Target, a PLAT domain-containing protein from Rhabditida: MTEPLIPEPELPASANSSATTTRAGIGSYSIVVRTSAKPDAGTRANVFVQLTGADGQQTDKIRLKCSISHRQKFQAGHSDLFLLVDQVALADIKSVDIWHTKKDAQSWILHSVNVIEHENHMLFRFPCGKRLGGEPGEKTSHVRLEAQGAPLKVFKQYDFH

Starting nanobody (VHH): QVQLQESGGGLVQPGGSLRLSCAASGFTFLNYTVGWVRQAPGEGREWVSASSPIIRLIYYADSVKGRFTIARDNVKNTLYLLMDSLKSDDTAVYYCARLQDFVFVFDPEYVYWGQGTQVTVSS

Structure prediction before any mutation:
């Protein structure tokens, strides 16, 4: 004759708070980098970014290597889409550092950076319009962009087919 | 050549509904953000909603959230705006607009515009 039920079959509350299916404090982002449409605005340089949140937390310094939107990156008039995964979850994105490291007087006219934070579907906008590099002897060209305006809430497009 | 042709505007009472259509041609519809911009008399243009299929995201202005719905038919290359619970403040010319590519960069110098359709909400 067995007892009807085990008195404690349930998971502890700590297991529910551990985010067993996701990592707490880890986020992902889509970064859209637009190169100016002006003549000779493009670059073949290695380009890097780092995002900084309002609390001072920062992502890794990430090389923008694989554009989802274009086979050749950073061509004049093009927007390149990059995915950043396994980065710290930034509550609010206040600034973007973006740079390239070519020594050979490479020049790039950056129009803008736009960052989509995936967890909350927020779009952060970072206009630029500056030429990065192109002076003799310049080893890097770096700019820190501040978020312009309030972030925009964006929504998933539902697919009814 | 990029062409955007709006239809479906008209006169409607407050609380009423309308469906706007935008027939698109001259570009690969799936590659671009296309949306709706309105302009009331004597006012600037306001982005109402936009759809970007590559990133599968939709934008709505705060003034229309919960009342308006943007929809795409990628087979017919047609964009819709379903407007419910219309108010007098929604009275405007509504333009279909295509951005430069798939992003939500609302730079008016790089936007292709339709001819517009009038929506009038009045009793």
């Amino acid at each position: 004759m067995t007892e009807p039920l085990i008195p404690e079959p349930e998971l502890p509350a700590s297991a529910n708070s551990s985010a067993t299916t996701t990592r707490a404090g880890i986020g992902s982002y889509s970064i859209v980098v637009r190169t100016s449409a002006k003549p000779d605005a493009g670059t073949r340089a290695n380009v890097f970014v780092q995002l900084t949140g309002a609390d001072g937390q920062q992502t890794d310094k990430i090389r923008l290597k694989c554009s989802i939107s274009h086979r050749q990156k950073f061509q004049a008039g093009h927007s390149d889409l990059f995915l950043l995964v396994d980065q710290v979850a930034l509550a609010d994105i206040k600034s973007v550092d973006i740079w390239h490291t070519k020594k050979d007087a490479q020049s790039w006219i950056l129009h803008s950076v736009n960052v989509i934070e995936h967890e909350n579907h927020m779009l952060f906008r970072f206009p630029c319009g500056k030429r990065l590099g192109g002076e003799p002897g310049e080893k890097t060209s770096h700019v820190r962009l501040e978020a312009q305006g309030a972030p925009l809430k964006v929504f998933k497009q539902y697919d009814f087919h | 050549q990029v062409q955007l042709q709006e239809s479906g505007g008209g006169l409607v009472q407050p609380g009423g509904s309308l469906r706007l259509s935008c027939a698109a041609s001259g570009f690969t519809f799936l590659n671009y953000t296309v949306g709706w911009v309105r302009q009331a008399p004597g006012e600037g243009r306001e982005w109402v909603s936009a759809s970007s299929p590559i990133i599968r995201l939709i934008y709505y202005a705060d003034s229309v959230k919960g009342r308006f719905t943007i929809a795409r038919d990628n087979v017919k290359n047609t964009l819709y705006l379903l407007m419910d619970s219309l108010k007098s403040d929604d009275t405007a010319v509504y333009y279909c607009a295509r951005l430069q590519d798939f992003v939500f960069v609302f730079d008016p110098e790089y936007v292709y515009w339709g001819q517009g359709t009038q929506v009038t909400v009045s009793s």

The site spanned target strands carrying V32, R34, S79, L81, I116 and L123, along with loop residues S69 and L152 to Q157. The binder's CDR2 paired with the backbone of target F155 and Q157, while CDR3 lay mostly over the strands. Numbering is sequential along each chain and follows no antibody scheme. All structures and binding outcomes here were predicted, and none was measured.

The first design, F104I/F106R, changed two CDR3 rings: F104 rested against target L123 and V154, and F106 against L152. Under this pair, predicted binding to the target was worse. The variant could not be placed reliably, so its contacts offered no explanation. The starting nanobody remained the parent sequence.

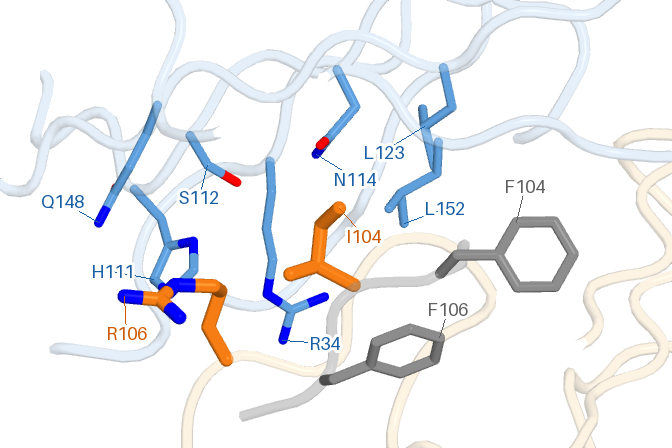
F104I/F106R laid onto the parent's pose near target L123 and L152, with old side chains in gray, new ones in orange and target residues in blue. Here and below, any dashes link polar atoms that lie close in one sampled model; some don't hold up in repeat predictions, and the text doesn't count them.

V103M replaced a CDR3 valine that touched only target V32. With this mutation, affinity was expected to increase greatly. The methionine kept V32 and also reached target N114, I116 and L123. Its long, flexible side chain probably covered a largely nonpolar surface that valine was too short to span. This design became the parent sequence.

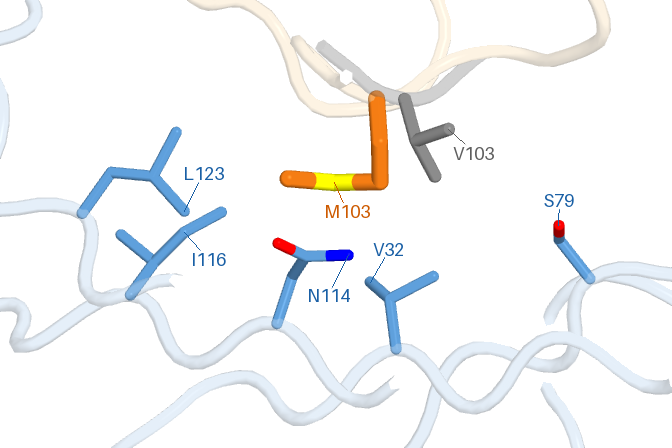
V103M among target V32, N114, I116 and L123.

I55L/V105T changed a CDR2 isoleucine lying against target L81 and a CDR3 valine that grazed target N114. For this variant, the modelled affinity improved. The binder shifted, and L55 met target I116 as well as L81, while T105 still only brushed N114. Leucine's different branching may have suited that hydrophobic patch, but neither mutation was tested alone. Both were carried forward.

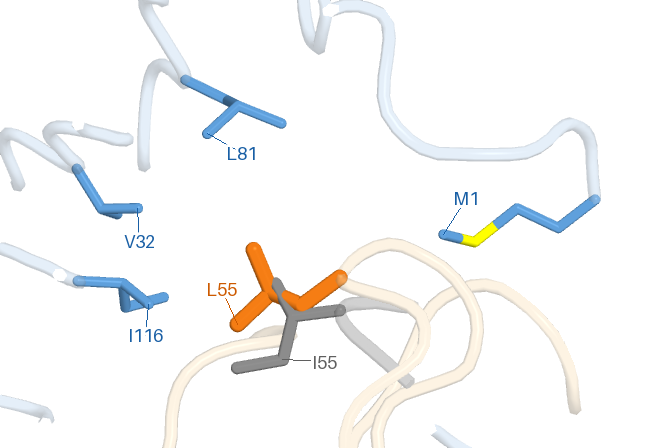
I55L beside target V32, L81 and I116.

P53R/L55H altered two CDR2 residues: P53 was in marginal contact with target Q157, and L55 sat on L81 and I116. As a result of these mutations, computed affinity decreased sharply. The binder took a different pose, in which R53 had no stable partner and H55 hydrogen-bonded to target S30, keeping L81 but losing I116. A polar ring on the hydrophobic patch, or a loop no longer stiffened by proline, could have been responsible. The parent sequence was kept.

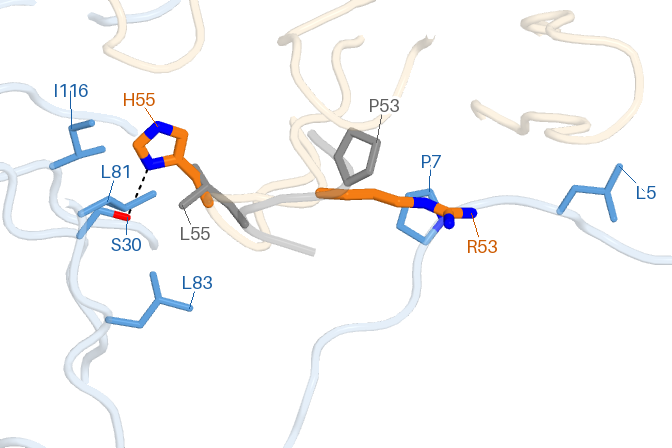
P53R/L55H near target S30, L81 and I116, with the parent binder laid onto the new pose.

In R56E/F106R, the original arginine bonded backbone to backbone with target Q157, and the phenylalanine by now only skimmed target L152. Under these mutations, predicted binding was far worse. E56 kept the backbone bond and added a salt bridge to target K156, but R106 sat near the like charge of target R125. The pose moved, and binder Y59 came off L152. Repulsion may have outweighed the new bridge, though the two effects were not separated. Neither mutation was retained.

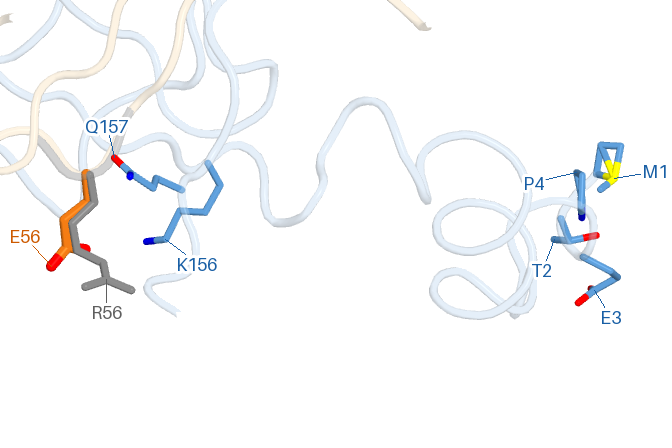
R56E next to target K156 and Q157.

P108E replaced a CDR3 proline that had no lasting contact with the target. With glutamate there, affinity was expected to increase. E108 formed a salt bridge with target R34, which already paired with binder D101. An arginine can engage more than one carboxylate, and the added attraction likely explained the gain. P108E joined the parent sequence.

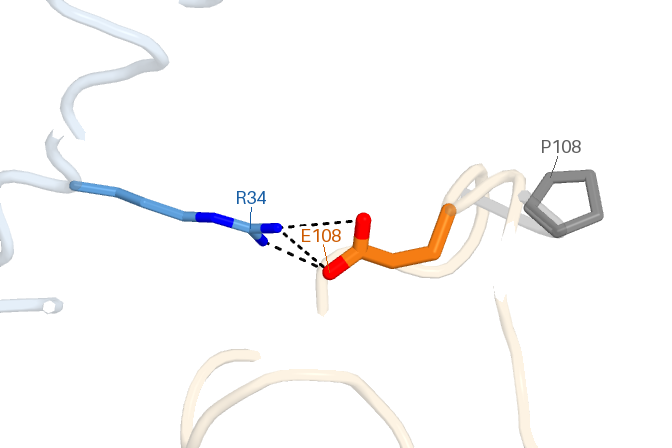
P108E with target R34.

F102S removed a CDR3 ring nestled among target V32, S69, S79 and L81. For the F102S variant, predicted affinity declined steeply. Serine made only a hydrogen bond to S79. As the pose shifted, binder L55 lost target I116 and binder D101 lost S79. New CDR2 contacts, including a salt bridge from R56 to target D159, apparently could not make up for the ring's packing. The mutation was dropped.

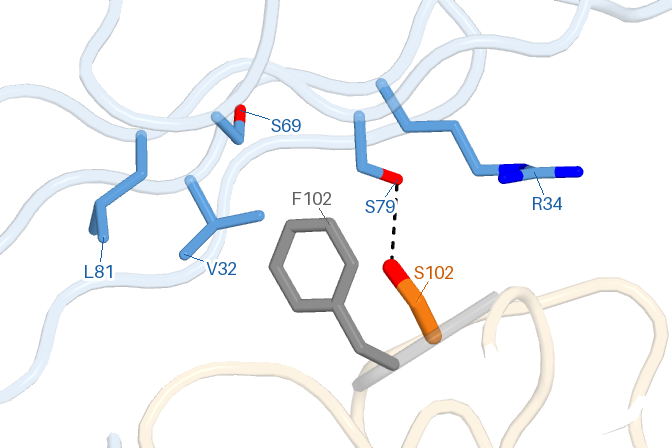
F102S among target V32, S69, S79 and L81.

F104I, this time alone, exchanged the ring that lay on target L123 and V154. As a result, modelled affinity decreased greatly. The isoleucine made only glancing contact with target L123 and L152, and the binder moved, bringing its T105 against target R125. Hydrophobicity alone seemed insufficient here without the reach and flat face of phenylalanine. The parent sequence kept F104.

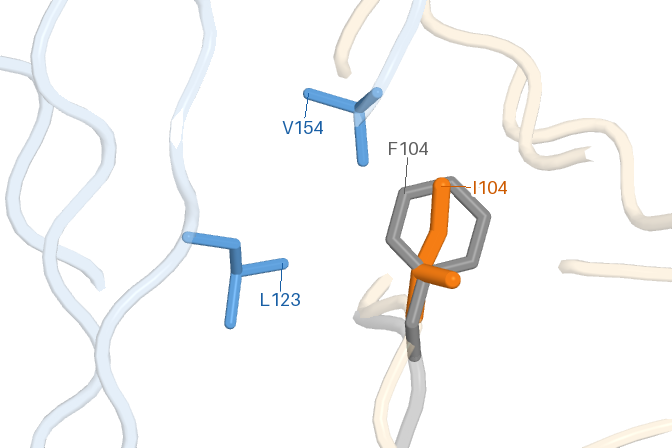
F104I beside target L123 and V154.

Q100R/T105E changed two CDR3 residues at the fringe of the interface, both lightly touching target R34, with T105 also brushing N114. Under this pair, computed binding was worse. E105 hydrogen-bonded to target S112 and N114, and R100 to target H111. However, R100 also pressed against the positive R34, and in the shifted pose binder E108 lost its salt bridge. Disturbing the charges around R34 plausibly cost more than the hydrogen bonds returned, although neither mutation was isolated. Both were set aside.

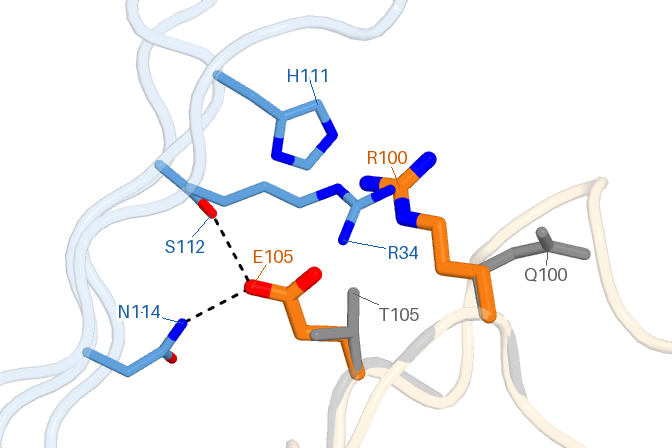
Q100R/T105E near target R34, H111, S112 and N114.

T105L put a larger, nonpolar side chain in place of the threonine that skirted target R34 and N114. With this mutation, affinity was expected to stay about the same. Leucine leaned on target R125, a contact perhaps too peripheral to matter. The parent sequence retained T105.

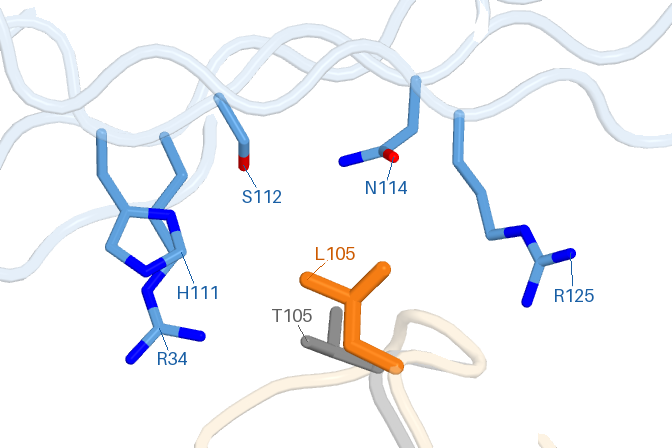
T105L near target R34, N114 and R125.

F102T placed a small, branched residue where the ring had met target V32, S69, S79 and L81. For this variant, the computed affinity declined sharply. Threonine touched and hydrogen-bonded to S79 but reached none of the others. The binder shifted, gaining contacts with target R34 and H111, while its L55 again left I116 and its D101 left S79. As with serine, a hydroxyl appeared to be a poor trade for broad packing, and the design was not kept.

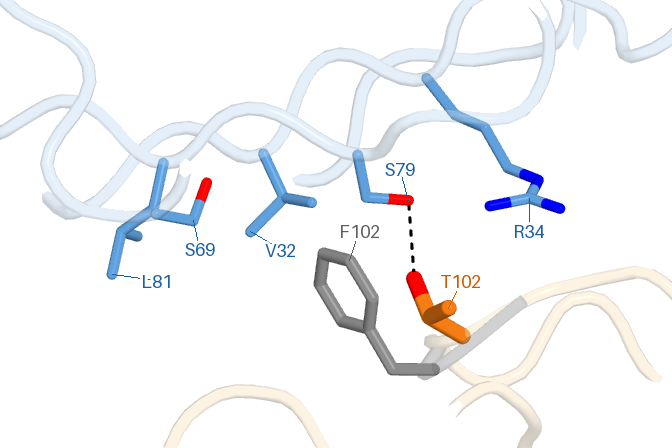
F102T among target V32, S69, S79 and L81.

D101G removed the CDR3 side chain that formed a salt bridge with target R34 and both touched and hydrogen-bonded to S79. As a result of D101G, predicted affinity decreased greatly. Glycine held no consistent contact, and the pose moved. The lost polar anchor was the likely cause, possibly compounded by a looser loop. The parent sequence was unchanged.

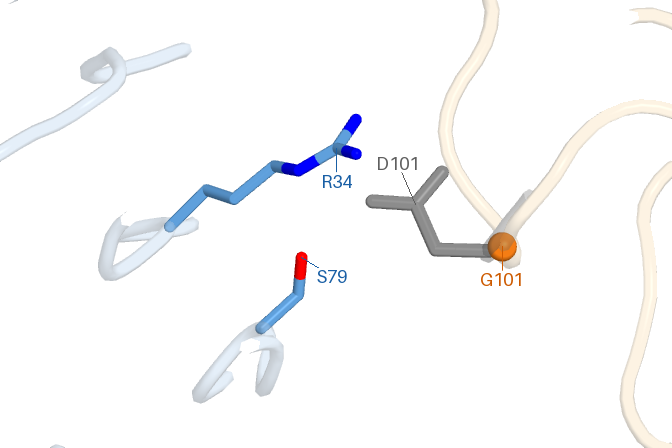
D101G beside target R34 and S79.

Q100D put an acid in place of the glutamine that grazed target R34. Under Q100D, modelled binding was worse. The aspartate stayed at the edge of R34 without forming a salt bridge, while the binder shifted and its D101 no longer packed against target S79. The contacts of D100 itself did not explain the decline, which may have come from unsettling the neighbouring residues. Q100 was retained.

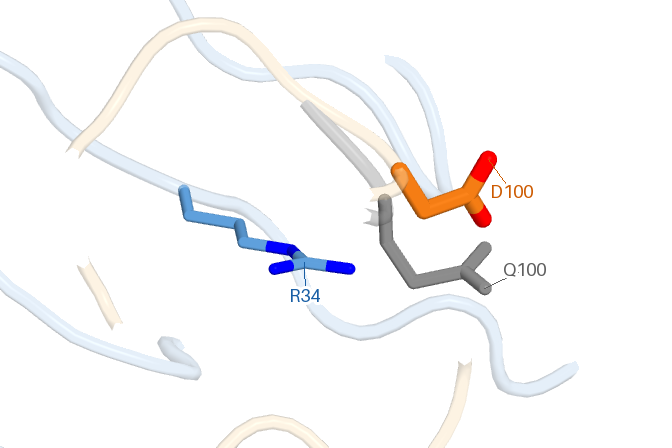
Q100D with target R34.

F102Y added a hydroxyl to the ring seated among target V32, S69, S79 and L81. With tyrosine there, affinity was expected to decrease steeply. Y102 still lay against V32, S69 and S79, and it hydrogen-bonded to S69 and the backbone of S79. It lost L81, however, and the pose shifted, parting binder E108 from target R34. Accommodating the hydroxyl probably displaced the ring. The parent sequence kept F102.

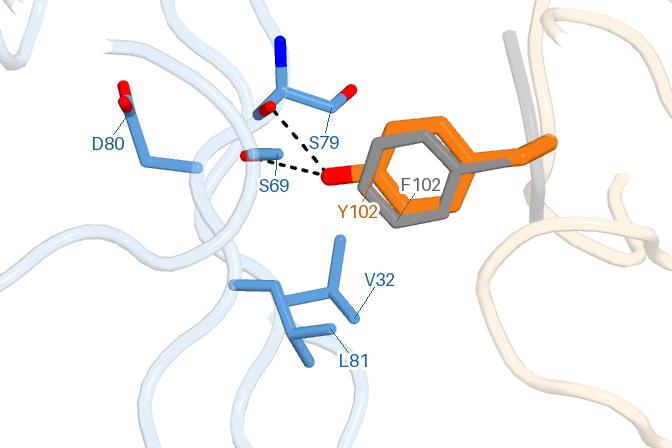
F102Y among target V32, S69, S79 and L81.

D101T substituted a neutral polar residue for the aspartate that engaged target R34 and S79. For the D101T variant, predicted affinity declined greatly. Threonine preserved a hydrogen bond to S79 but lost the packing there and the salt bridge, while binder I58 gained contact with target F155. Together with D101G, this suggested that the negative charge was the main contribution of D101. The mutation was not kept.

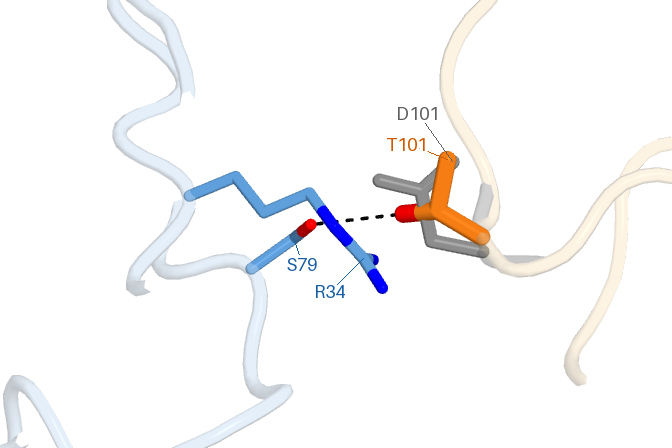
D101T beside target R34 and S79.

The best design overall was I55L/V103M/V105T/P108E, which had a confidently modelled interface and was predicted to bind far better than the starting nanobody: QVQLQESGGGLVQPGGSLRLSCAASGFTFLNYTVGWVRQAPGEGREWVSASSPILRLIYYADSVKGRFTIARDNVKNTLYLLMDSLKSDDTAVYYCARLQDFMFTFDEEYVYWGQGTQVTVSS

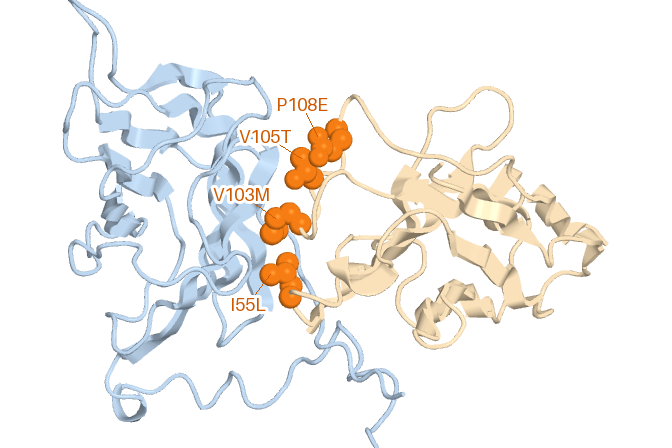
The whole final complex, with the target in pale blue, the binder in pale orange and the side chains that differ from the start as orange spheres.

Overall, the predictions favored a binder that covered the target's strands with closely fitting nonpolar side chains. In CDR3, this meant phenylalanine at 102 against target V32 and L81, a long methionine at 103 reaching target V32, N114 and L123, and phenylalanine at 104 on target L123 and V154. They also favored acids at binder positions 101 and 108, both paired with target R34. In CDR2, L55 covered target L81 and I116, though its gain was seen only alongside V105T. Binder R56 and I58 supplied backbone pairing with target Q157 and F155, and nearby L57, Y59, Y60 and K65 added packing along that loop, as did F106 from CDR3.

The predictions disfavored small polar residues or tyrosine at binder position 102, isoleucine at 104, loss of the acid at 101, and aspartate at 100. Arginine facing target R34 or R125 also looked best avoided, as did P53R/L55H, although that evidence came only from paired mutations. Position 105 accepted threonine or leucine about equally. New polar contacts did not improve predicted binding when they came at the expense of the central packing or the salt bridges to target R34.